# Side-chain requirements for a minibinder to an AKAP7-like phosphoesterase domain

This site asks a single binder to satisfy two kinds of chemistry. One part is a helix lined with leucine and phenylalanine, a largely nonpolar surface. The other is a set of strands and loops that mixes hydrophobic side chains with acidic ones and with backbone groups available for hydrogen bonding. The target is the A-kinase anchor protein 7-like phosphoesterase domain-containing protein of Acrobeloides nanus, and the binder is a helical protein of 93 residues.

Target sequence: MLLSKIFNFLFSAFLVQNHQDLKESSISPTGANAFVTFHVKSEDIVKNIQDVQDKLVSIDSRFNTTLQPIKSLHVTIIIVKITEENKKNANIALKDIAAMYKLFHSNMKINFKGISSFGNASLHAEPDEESQTKLMDFYVLVKERFEAHGIASLSQYSFHPHMSISVLDKDEQKILSGKWDSLKSSDFELGVEEVKNIQLCAMSLNQTAQDYNLIMSENLFE

Starting binder: PSELERYIIQLRSQVAQMLQAVERDGLDEYVRTLEEFIARADDLIARARKATPGEKARIRAEAEALQLDALFVLIRVMLAQPKARERAWRRKQ

Backbone model:
């Protein structure tokens, strides 16, 4: 009787938290709720990332909760706020980007070489020098086209293209500090991704899908 | 369905909702435990349907033990969810 009253009270609070927390977790501190990205699905890259994630877990099993899901591997280009008012303009911006990019390019091949970190906050793969130049040029096009349609990039940092492997919260950074240093390498060839489409995705990871919810997508080449 | 059956069926439903939430938030460490709780609840429901009056007391005690186990997991899940959501946000930076 008392146990059931306690359980049912907390379960009711759990239901409220799940509705409110889901709403809050989909909005960043800057108001951004979406991002422009491409997914990384190359079999060679996926295998190499899985191997790195397995090594993380073997070093310390607490890394298991920190891993970027394989289905959600991606490179973020810009972060934006999407509203019912600007959603049509975002679609137009994506179509413009694809039309303009294919005028000057027949493909987009991104080579990942190296594993690095942003301090203790995240471990990631990096594009090689040639691919960084390609992605910088693509970033400029994407940012300019979204701005031309009234949608500003909300990123607070200079563009540094990367693909996250593991991300640590504040407590995890304290307890796992330095434990991934042996996995860093400037020479690790992870493979080549042939980028075929660009997506606008919602910021919240869909845990059932192990990926981000798609808002819209545009093929870069047809 | 008896009062005992309804109690266990409601508990099973609540645990299934917890499982759905932990799957959504990537709290993988709780998935197996919650699946085992659902299996325990299913066993108790089947036994409650055919229980004699003497058997009902034992089944009730087992269901209350399951509810206590679920309470501890519920508390842990509620504490872990904000951290999982902060991590998801950081993956965009």
């Amino acid at each position: 009787m008392l146990l059931s009253k306690i359980f049912n009270f907390l379960f009711s609070a759990f239901l409220v938290q799940n509705h409110q927390d889901l709403k809050e977790s989909s909005i960043s501190p800057t108001g951004a709720n979406a991002f422009v990205t491409f997914h990384v699905k190359s079999e060679d890259i996926v295998k190499n990332i899985q191997d790195v994630q397995d090594k993380l877990v073997s070093i310390d099993s607490r890394f298991n909760t920190t891993l970027q899901p394989i289905k959600s591997l991606h490179v973020t280009i810009i972060i934006v706020k999407i509203t019912e008012e600007n959603k049509k303009n975002a679609n137009i911006a994506l179509k413009d980007i694809a039309a303009m990019y294919k005028l000057f390019h027949s493909n987009m091949k991104i080579n990942f070489k190296g594993i690095s970190s942003f301090g203790n906050a995240s471990l990631h793969a990096e594009p090689d020098e040639e691919s960084q130049t390609k992605l910088m040029d693509f970033y400029v096009l994407v940012k300019e086209r979204f701005e031309a349609h009234g949608i500003a990039s909300l990123s607070q940092y200079s563009f540094h293209p990367h693909m996250s492997i593991s991300v640590l919260d504040k407590d995890e950074q304290k307890i796992l500090s330095g434990k991934w240093d042996s996995l860093k390498s400037s020479d690790f060839e992870l493979g080549v991704e042939e980028v075929k489409n660009i997506q606008l995705c919602a910021m919240s990871l869909n845990q059932t899908a192990q990926d981000y919810n798609l808002i819209m997508s545009e093929n870069l080449f047809e | 369905p008896s009062e005992l059956e309804r109690y266990i069926i409601q508990l099973r439903s609540q645990v299934a909702q917890m499982l759905q939430a932990v799957e959504r938030d990537g709290l993988d460490e709780y998935v197996r435990t919650l699946e085992e709780f659902i299996a325990r609840a299913d066993d108790l429901i089947a036994r409650a349907r055919k229980a004699t009056p003497g058997e009902k007391a034992r089944i009730r005690a087992e269901a209350e033990a399951l509810q206590l186990d679920a309470l501890f997991v519920l508390i842990r899940v509620m504490l872990a969810q904000p951290k999982a959501r902060e991590r998801a946000w950081r993956r965009k930076q």

The binder's first and third helices lie against the target's N-terminal helix, and the end of the third reaches into the strands and loops. All structures and binding effects described here are predicted by computation, not measured. Each candidate is compared with the baseline, the best design up to that point.

## The tip of the third helix

The change K92->Y makes predicted binding much stronger. The binder's lysine, next to last in the chain, packs against target F35, M203 and Y212 and hydrogen bonds to Y212. Tyrosine keeps the packing and replaces that bond with bonds to the backbone of target M203 and S204, while its own backbone bonds to target T76. Nearby, binder R90 loses its contacts with target L168 and D169, and binder K83 gains one with D169. A rigid ring with a polar tip plausibly suits this mix of nonpolar side chains and open backbone. Y92 enters the baseline.

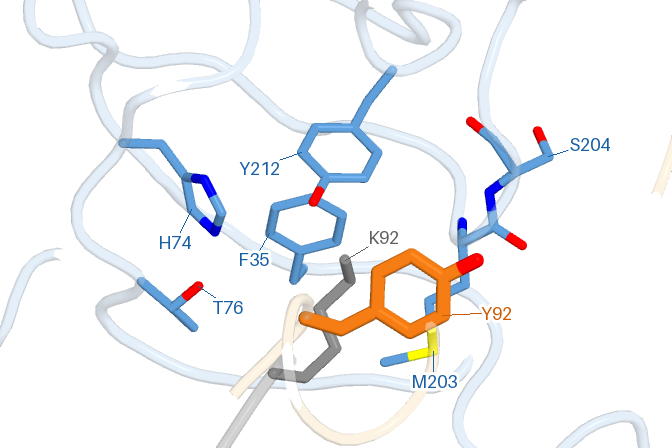
K92->Y beside target F35, T76, M203, S204 and Y212, with the old side chain in gray, the new one in orange and target residues in blue. Each close-up shows one of several predicted models, with close polar atoms joined by dashes; some don't hold up in repeat predictions, and the text doesn't count them.

With W89->Y, predicted affinity is far lower. The binder's tryptophan spans target S28, P29, T30, A32, I79 and M203, whereas tyrosine reaches only S28, P29 and I79. The smaller ring probably covers too little of this broad patch, and W89 stays.

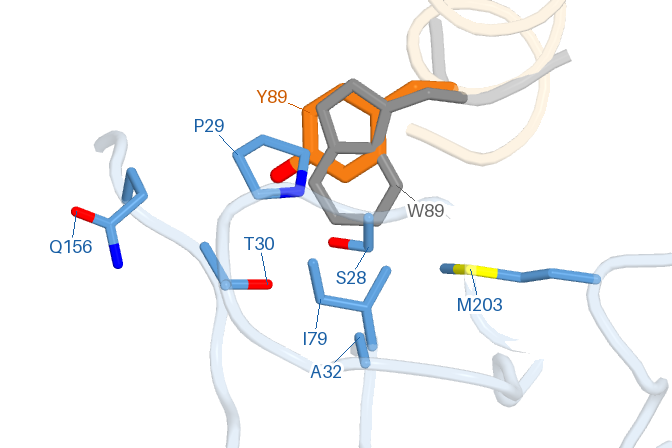
W89->Y with target S28, P29, T30, A32, I79 and M203.

## The start of the first helix

Y7->I leaves predicted binding about the same. Binder Y7 only grazes target S4, and isoleucine makes no lasting contact. Binder Q67 also loses its packing on target L3, at no evident cost. Position 7 appears peripheral, and the baseline is retained.

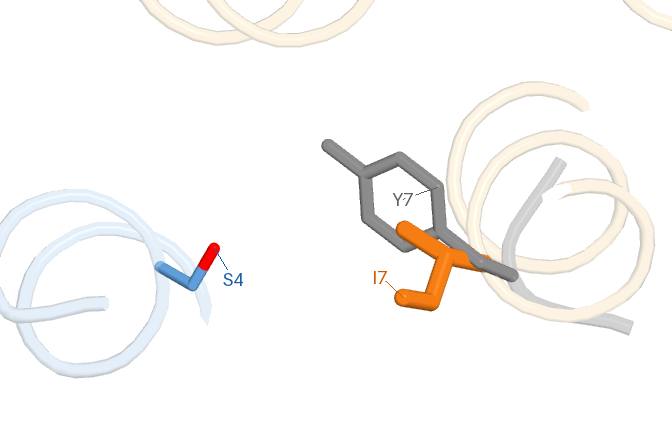
Y7->I near target S4.

## The pocket at target F35 and M203

Y92->W is expected to hurt binding severely. Tryptophan only brushes target M203, and the tyrosine's packing on F35 and Y212 disappears along with its hydrogen bonds. Binder K83 and R90 also lose contact with target D169 and A121, respectively. The bulkier ring may be hard to seat in the same way, so Y92 is kept.

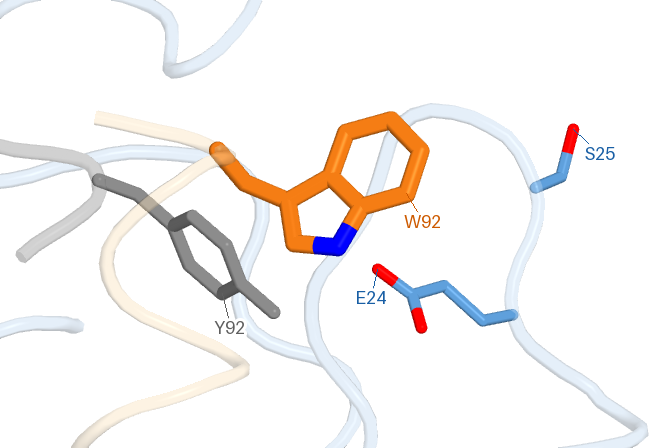
Y92->W near target E24 and S25, with the old binder superimposed on the new pose.

## Along the target's N-terminal helix

For L68->K, predicted binding is much weaker. Both side chains pack on target L3, and the only contact lost is that between binder Q67 and L3. The same loss accompanies Y7->I without a penalty, so the contacts do not explain the result. One possibility is that a positive charge is poorly accommodated beside this nonpolar surface. The baseline keeps leucine.

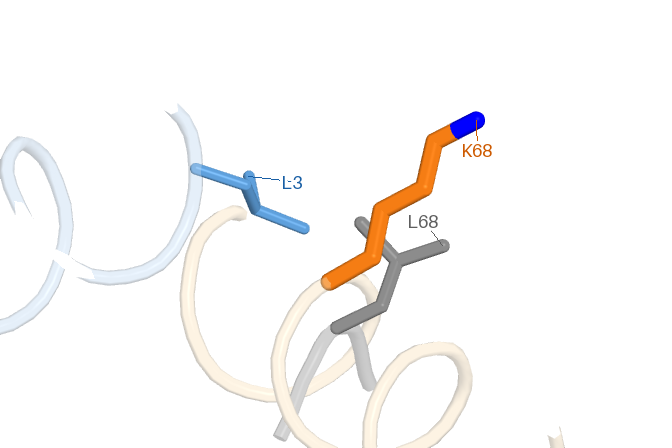
L68->K next to target L3.

Predicted affinity is also far lower with R85->Q. In the baseline, binder R85 hydrogen bonds to target N18, which the shorter, neutral glutamine scarcely reaches. Arginine's length and charge may both count here, since it also pairs with the acidic target D21 in the starting design. The change is discarded.

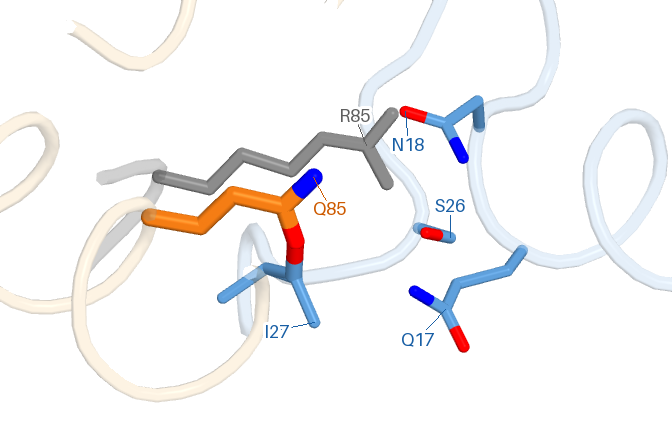
R85->Q with target Q17, N18, S26 and I27.

## The target's strands and loops

The candidate carrying Y92->Q has much weaker predicted binding. Glutamine packs on target F35, I79 and M203 and bonds to T76, but it loses Y212 and the bonds to the M203 and S204 backbone. Binder K83 and R90 shed contacts too, and a new salt bridge from binder R24 to target D21 does not compensate. A flexible amide seems unable to fill the space and anchor at its far end as tyrosine does. Y92 remains.

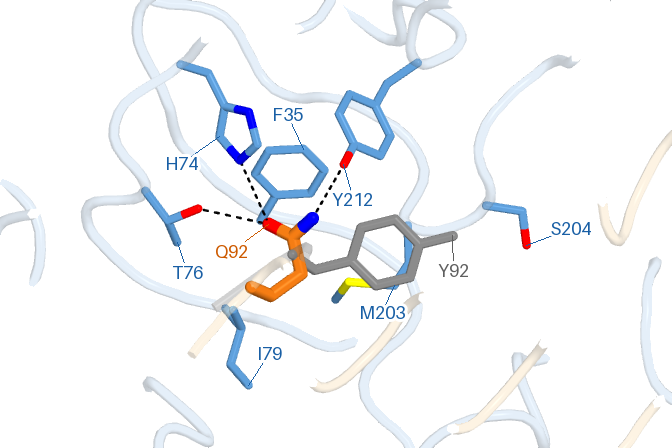
Y92->Q among target F35, T76, I79, M203, S204 and Y212.

Y92->H is likewise expected to hurt by a wide margin. Histidine preserves the packing on target F35, M203 and Y212 and the bond to the M203 backbone, yet the bonds to S204 and T76 are gone. Binder K83, R87 and W89 each lose some packing as well. An aromatic ring alone is apparently insufficient, and the reach of the tyrosine hydroxyl may be what is missing. The baseline is unchanged.

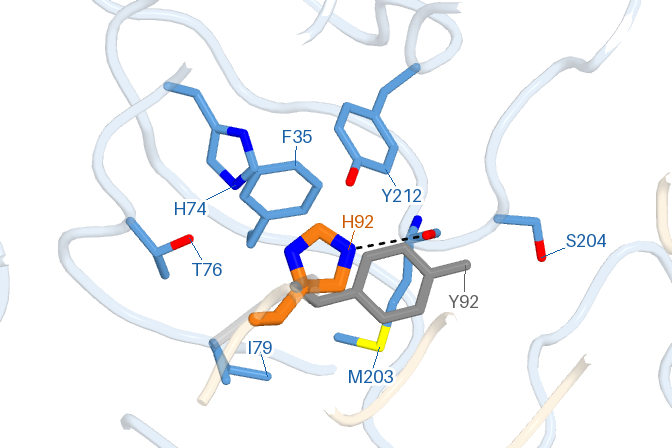
Y92->H among target F35, T76, M203, S204 and Y212.

R87->K is expected to help. The binder's arginine packs on target V167, bonds to its backbone and forms salt bridges with D169 and E172. Lysine keeps the E172 bridge, bonds instead to the backbone of target T65, and packs along V167, L168 and D169. Its slimmer chain may lie more closely against this segment while still offering a positive charge to the acidic patch. K87 joins Y92 in the baseline.

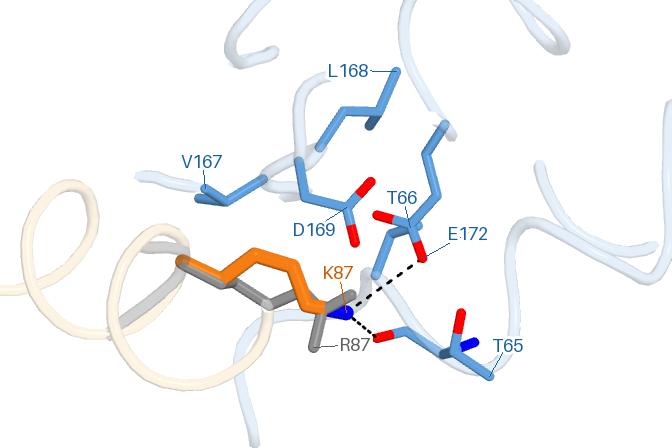
R87->K with target T65, V167, L168, D169 and E172.

## The contact with target L3

With L68->W, predicted affinity is essentially unchanged. Tryptophan packs on target L3 just as leucine does and finds no additional partner. Taken with the lysine result, this suggests that binder position 68 tolerates bulk provided the side chain is largely nonpolar. L68 is retained.

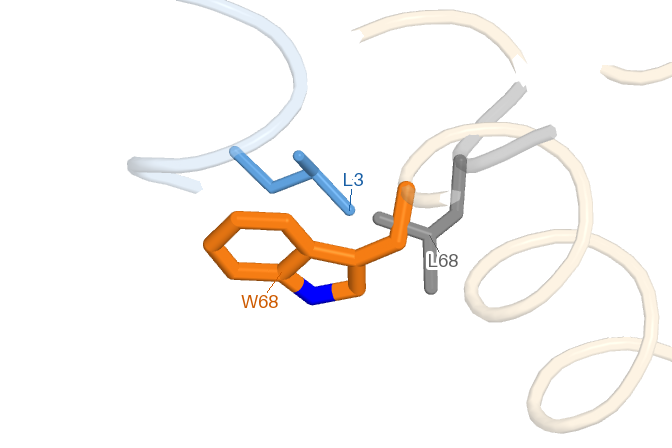
L68->W next to target L3.

## The pocket and the loop at target M203 to Q207

Y92->N gives far lower predicted affinity. Asparagine still touches target F35 and M203 and bonds to H74 and the M203 backbone, but it loses Y212, S204 and T76. Binder K87 also comes away from target V167 and L168, while binder R24 gains a backbone bond to S204. The short side chain probably leaves the pocket underfilled, with effects that spread to its neighbors. Tyrosine stays.

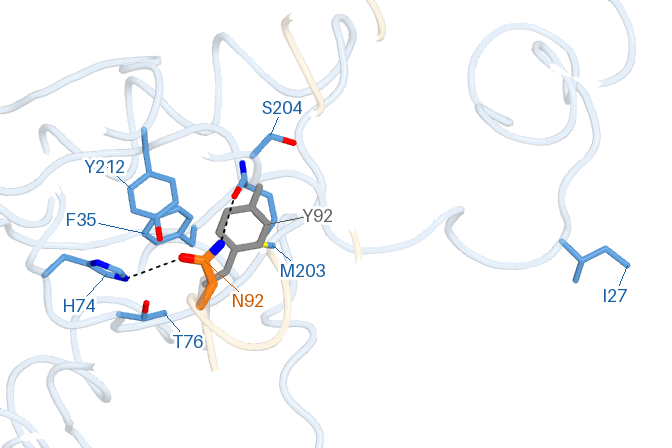
Y92->N with target F35, H74, T76, M203, S204 and Y212.

Predicted binding is stronger with E23->R. At this position in the binder's first helix, glutamate and arginine both make only glancing contact with target Q207, so the contacts offer no explanation. Reversing the charge could alter longer-range electrostatics or interactions within the binder, although neither is demonstrated. R23 is carried forward with K87 and Y92.

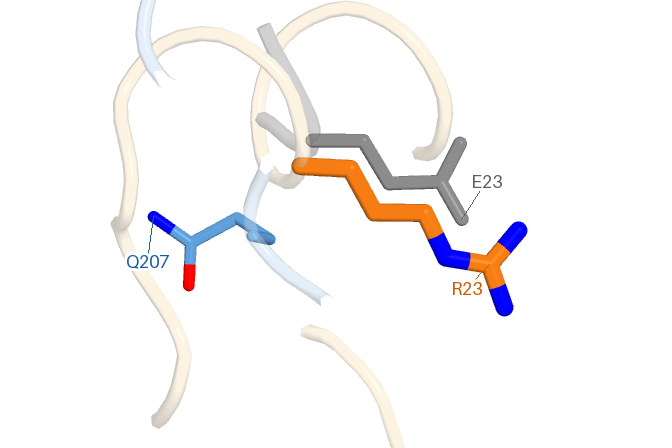
E23->R near target Q207.

## The helical face and its margins

Q67->E has no appreciable effect on predicted binding. Like the binder's glutamine, glutamate packs on target L3, S4 and F7 and hydrogen bonds to S4. The two have nearly the same shape and both can accept a bond from serine, which likely accounts for the tolerance. The baseline keeps Q67.

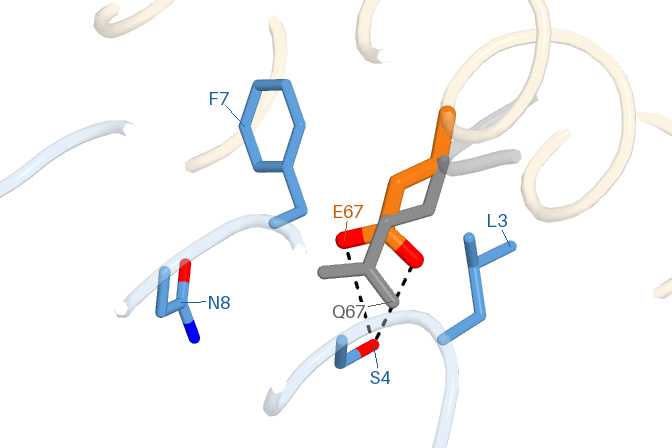
Q67->E with target L3, S4, F7 and N8.

G26->Q, in the loop after the binder's first helix, leaves predicted affinity about level. Glycine hardly touches target Q207, whereas glutamine packs on target L205. Meanwhile binder R24 loses its hydrogen bond to target N18. The gain and loss may cancel, or both may be minor, and the change is not adopted.

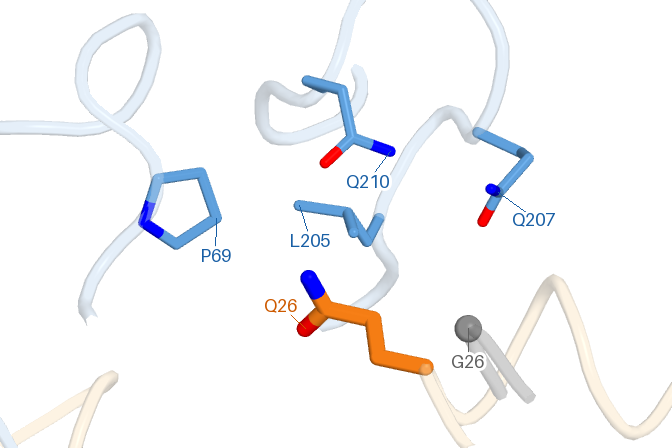
G26->Q with target P69, L205, Q207 and Q210.

R24->M is expected neither to help nor to hurt. Methionine cannot reproduce the arginine's hydrogen bond to target N18 and only skims target Q207, and binder R85 stops packing on target D21. The bond from position 24 therefore appears dispensable, perhaps because binder Q81 also bonds to N18. R24 remains in the baseline.

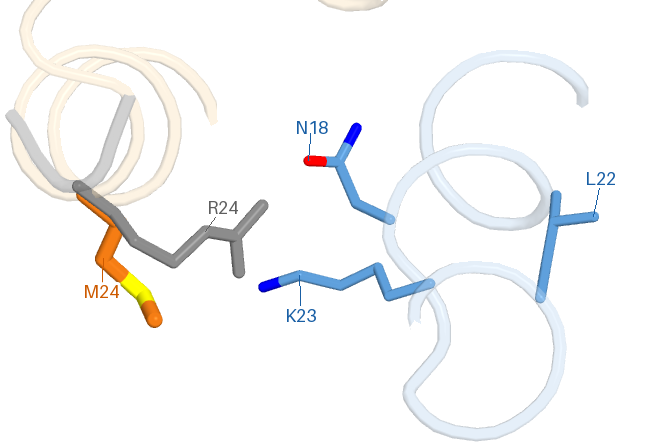
R24->M with target N18, L22 and K23.

With Q81->H, predicted binding is weaker. The binder's glutamine hydrogen bonds to both Q17 and N18 of the target, and histidine exchanges these for a bond to D21. Added packing of binder M18 on target F11 does not make up the difference. A flexible amide, able to donate and accept bonds, seems the better partner for the neighboring target amides. Q81 is kept.

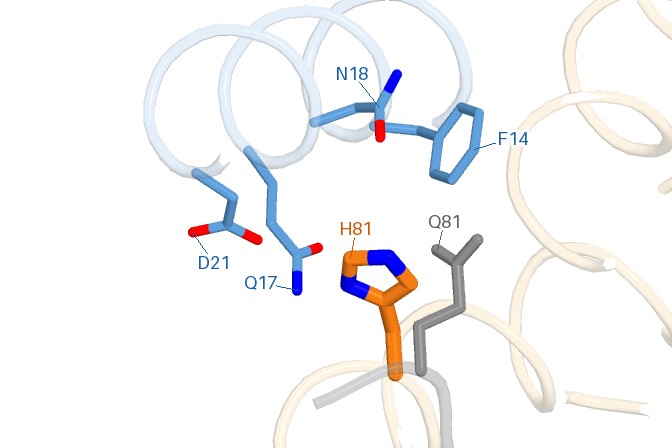
Q81->H with target F14, Q17, N18 and D21.

Predicted affinity holds roughly steady with A70->M. Both binder side chains pack on target F7. With methionine present, binder L11 loses its contact with F7 and binder R85 its packing and salt bridge with D21, while binder M18 gains target F11. The extra bulk appears to redistribute contacts without a net benefit, and A70 stays.

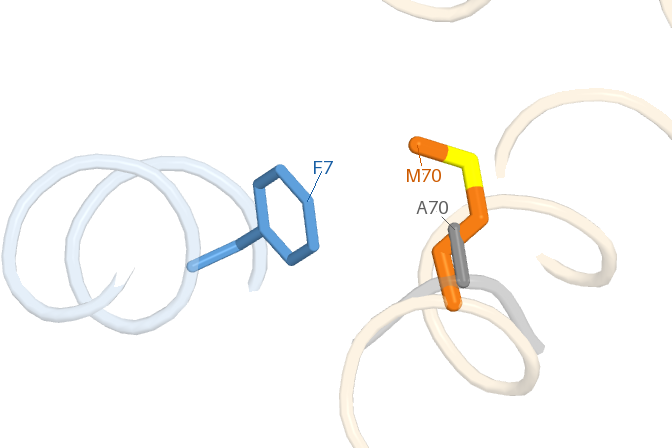
A70->M against target F7.

## The pocket at target F35 and Y212

Y92->W, now made on the baseline containing R23 and K87, again gives much weaker predicted binding. This time tryptophan packs on target F35 and M203 and retains the bonds to T76 and the M203 backbone, but it misses Y212 and S204. Binder K87 loses its packing on target L168 and D169, and binder W89 loses I79. Even when it enters the pocket, the larger ring seems to disturb its neighbors without matching tyrosine's fit. The change is rejected.

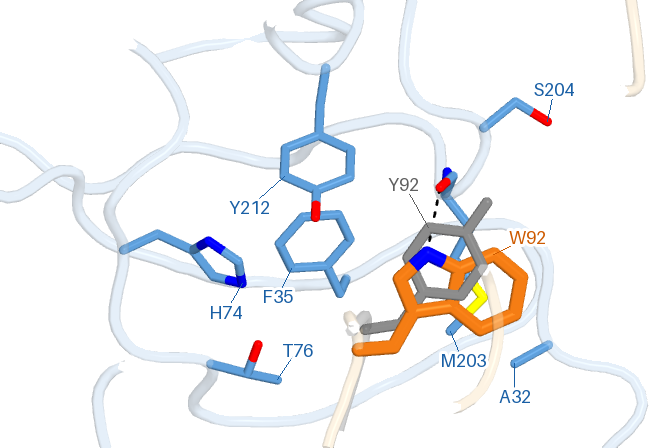
Y92->W among target F35, T76, M203, S204 and Y212.

## What the target asks of a binder

The best design overall is E23->R/R87->K/K92->Y. Its predicted binding is far stronger than that of the starting design, and its interface is modelled with confidence.

Final binder: PSELERYIIQLRSQVAQMLQAVRRDGLDEYVRTLEEFIARADDLIARARKATPGEKARIRAEAEALQLDALFVLIRVMLAQPKAREKAWRRYQ

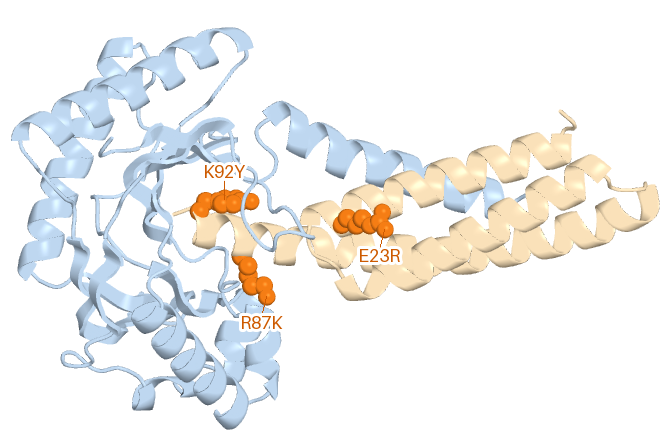
The whole final complex, with the target in pale blue, the binder in pale orange and side chains that differ from the start as orange spheres.

The predictions favor an anchor at the tip of the binder's third helix. Position 92 calls for tyrosine, the only residue tried there that both packs on target F35, M203 and Y212 and bonds to the backbone of M203 and S204. Lysine, glutamine, asparagine, histidine and tryptophan all fall well short. Binder position 89 favors the broad ring of tryptophan over tyrosine, and position 87 favors lysine over arginine alongside target V167 to E172.

On the target's N-terminal helix, binder L11, M18, L71, L74, I75 and M78 cover the nonpolar face around target F7, L10, F11 and F14, although none of them is varied here. The predictions favor a nonpolar residue at binder position 68, and glutamine at 81 and arginine at 85 for the polar stretch of target Q17, N18 and D21. Arginine is preferred to glutamate at binder position 23, for reasons that remain unclear.

Binder positions 7, 24, 26, 67 and 70 accept the substitutions tried, with no predicted gain. The changes to avoid are lysine at 68, histidine at 81, glutamine at 85, a smaller ring at 89 and any of the tested replacements for Y92.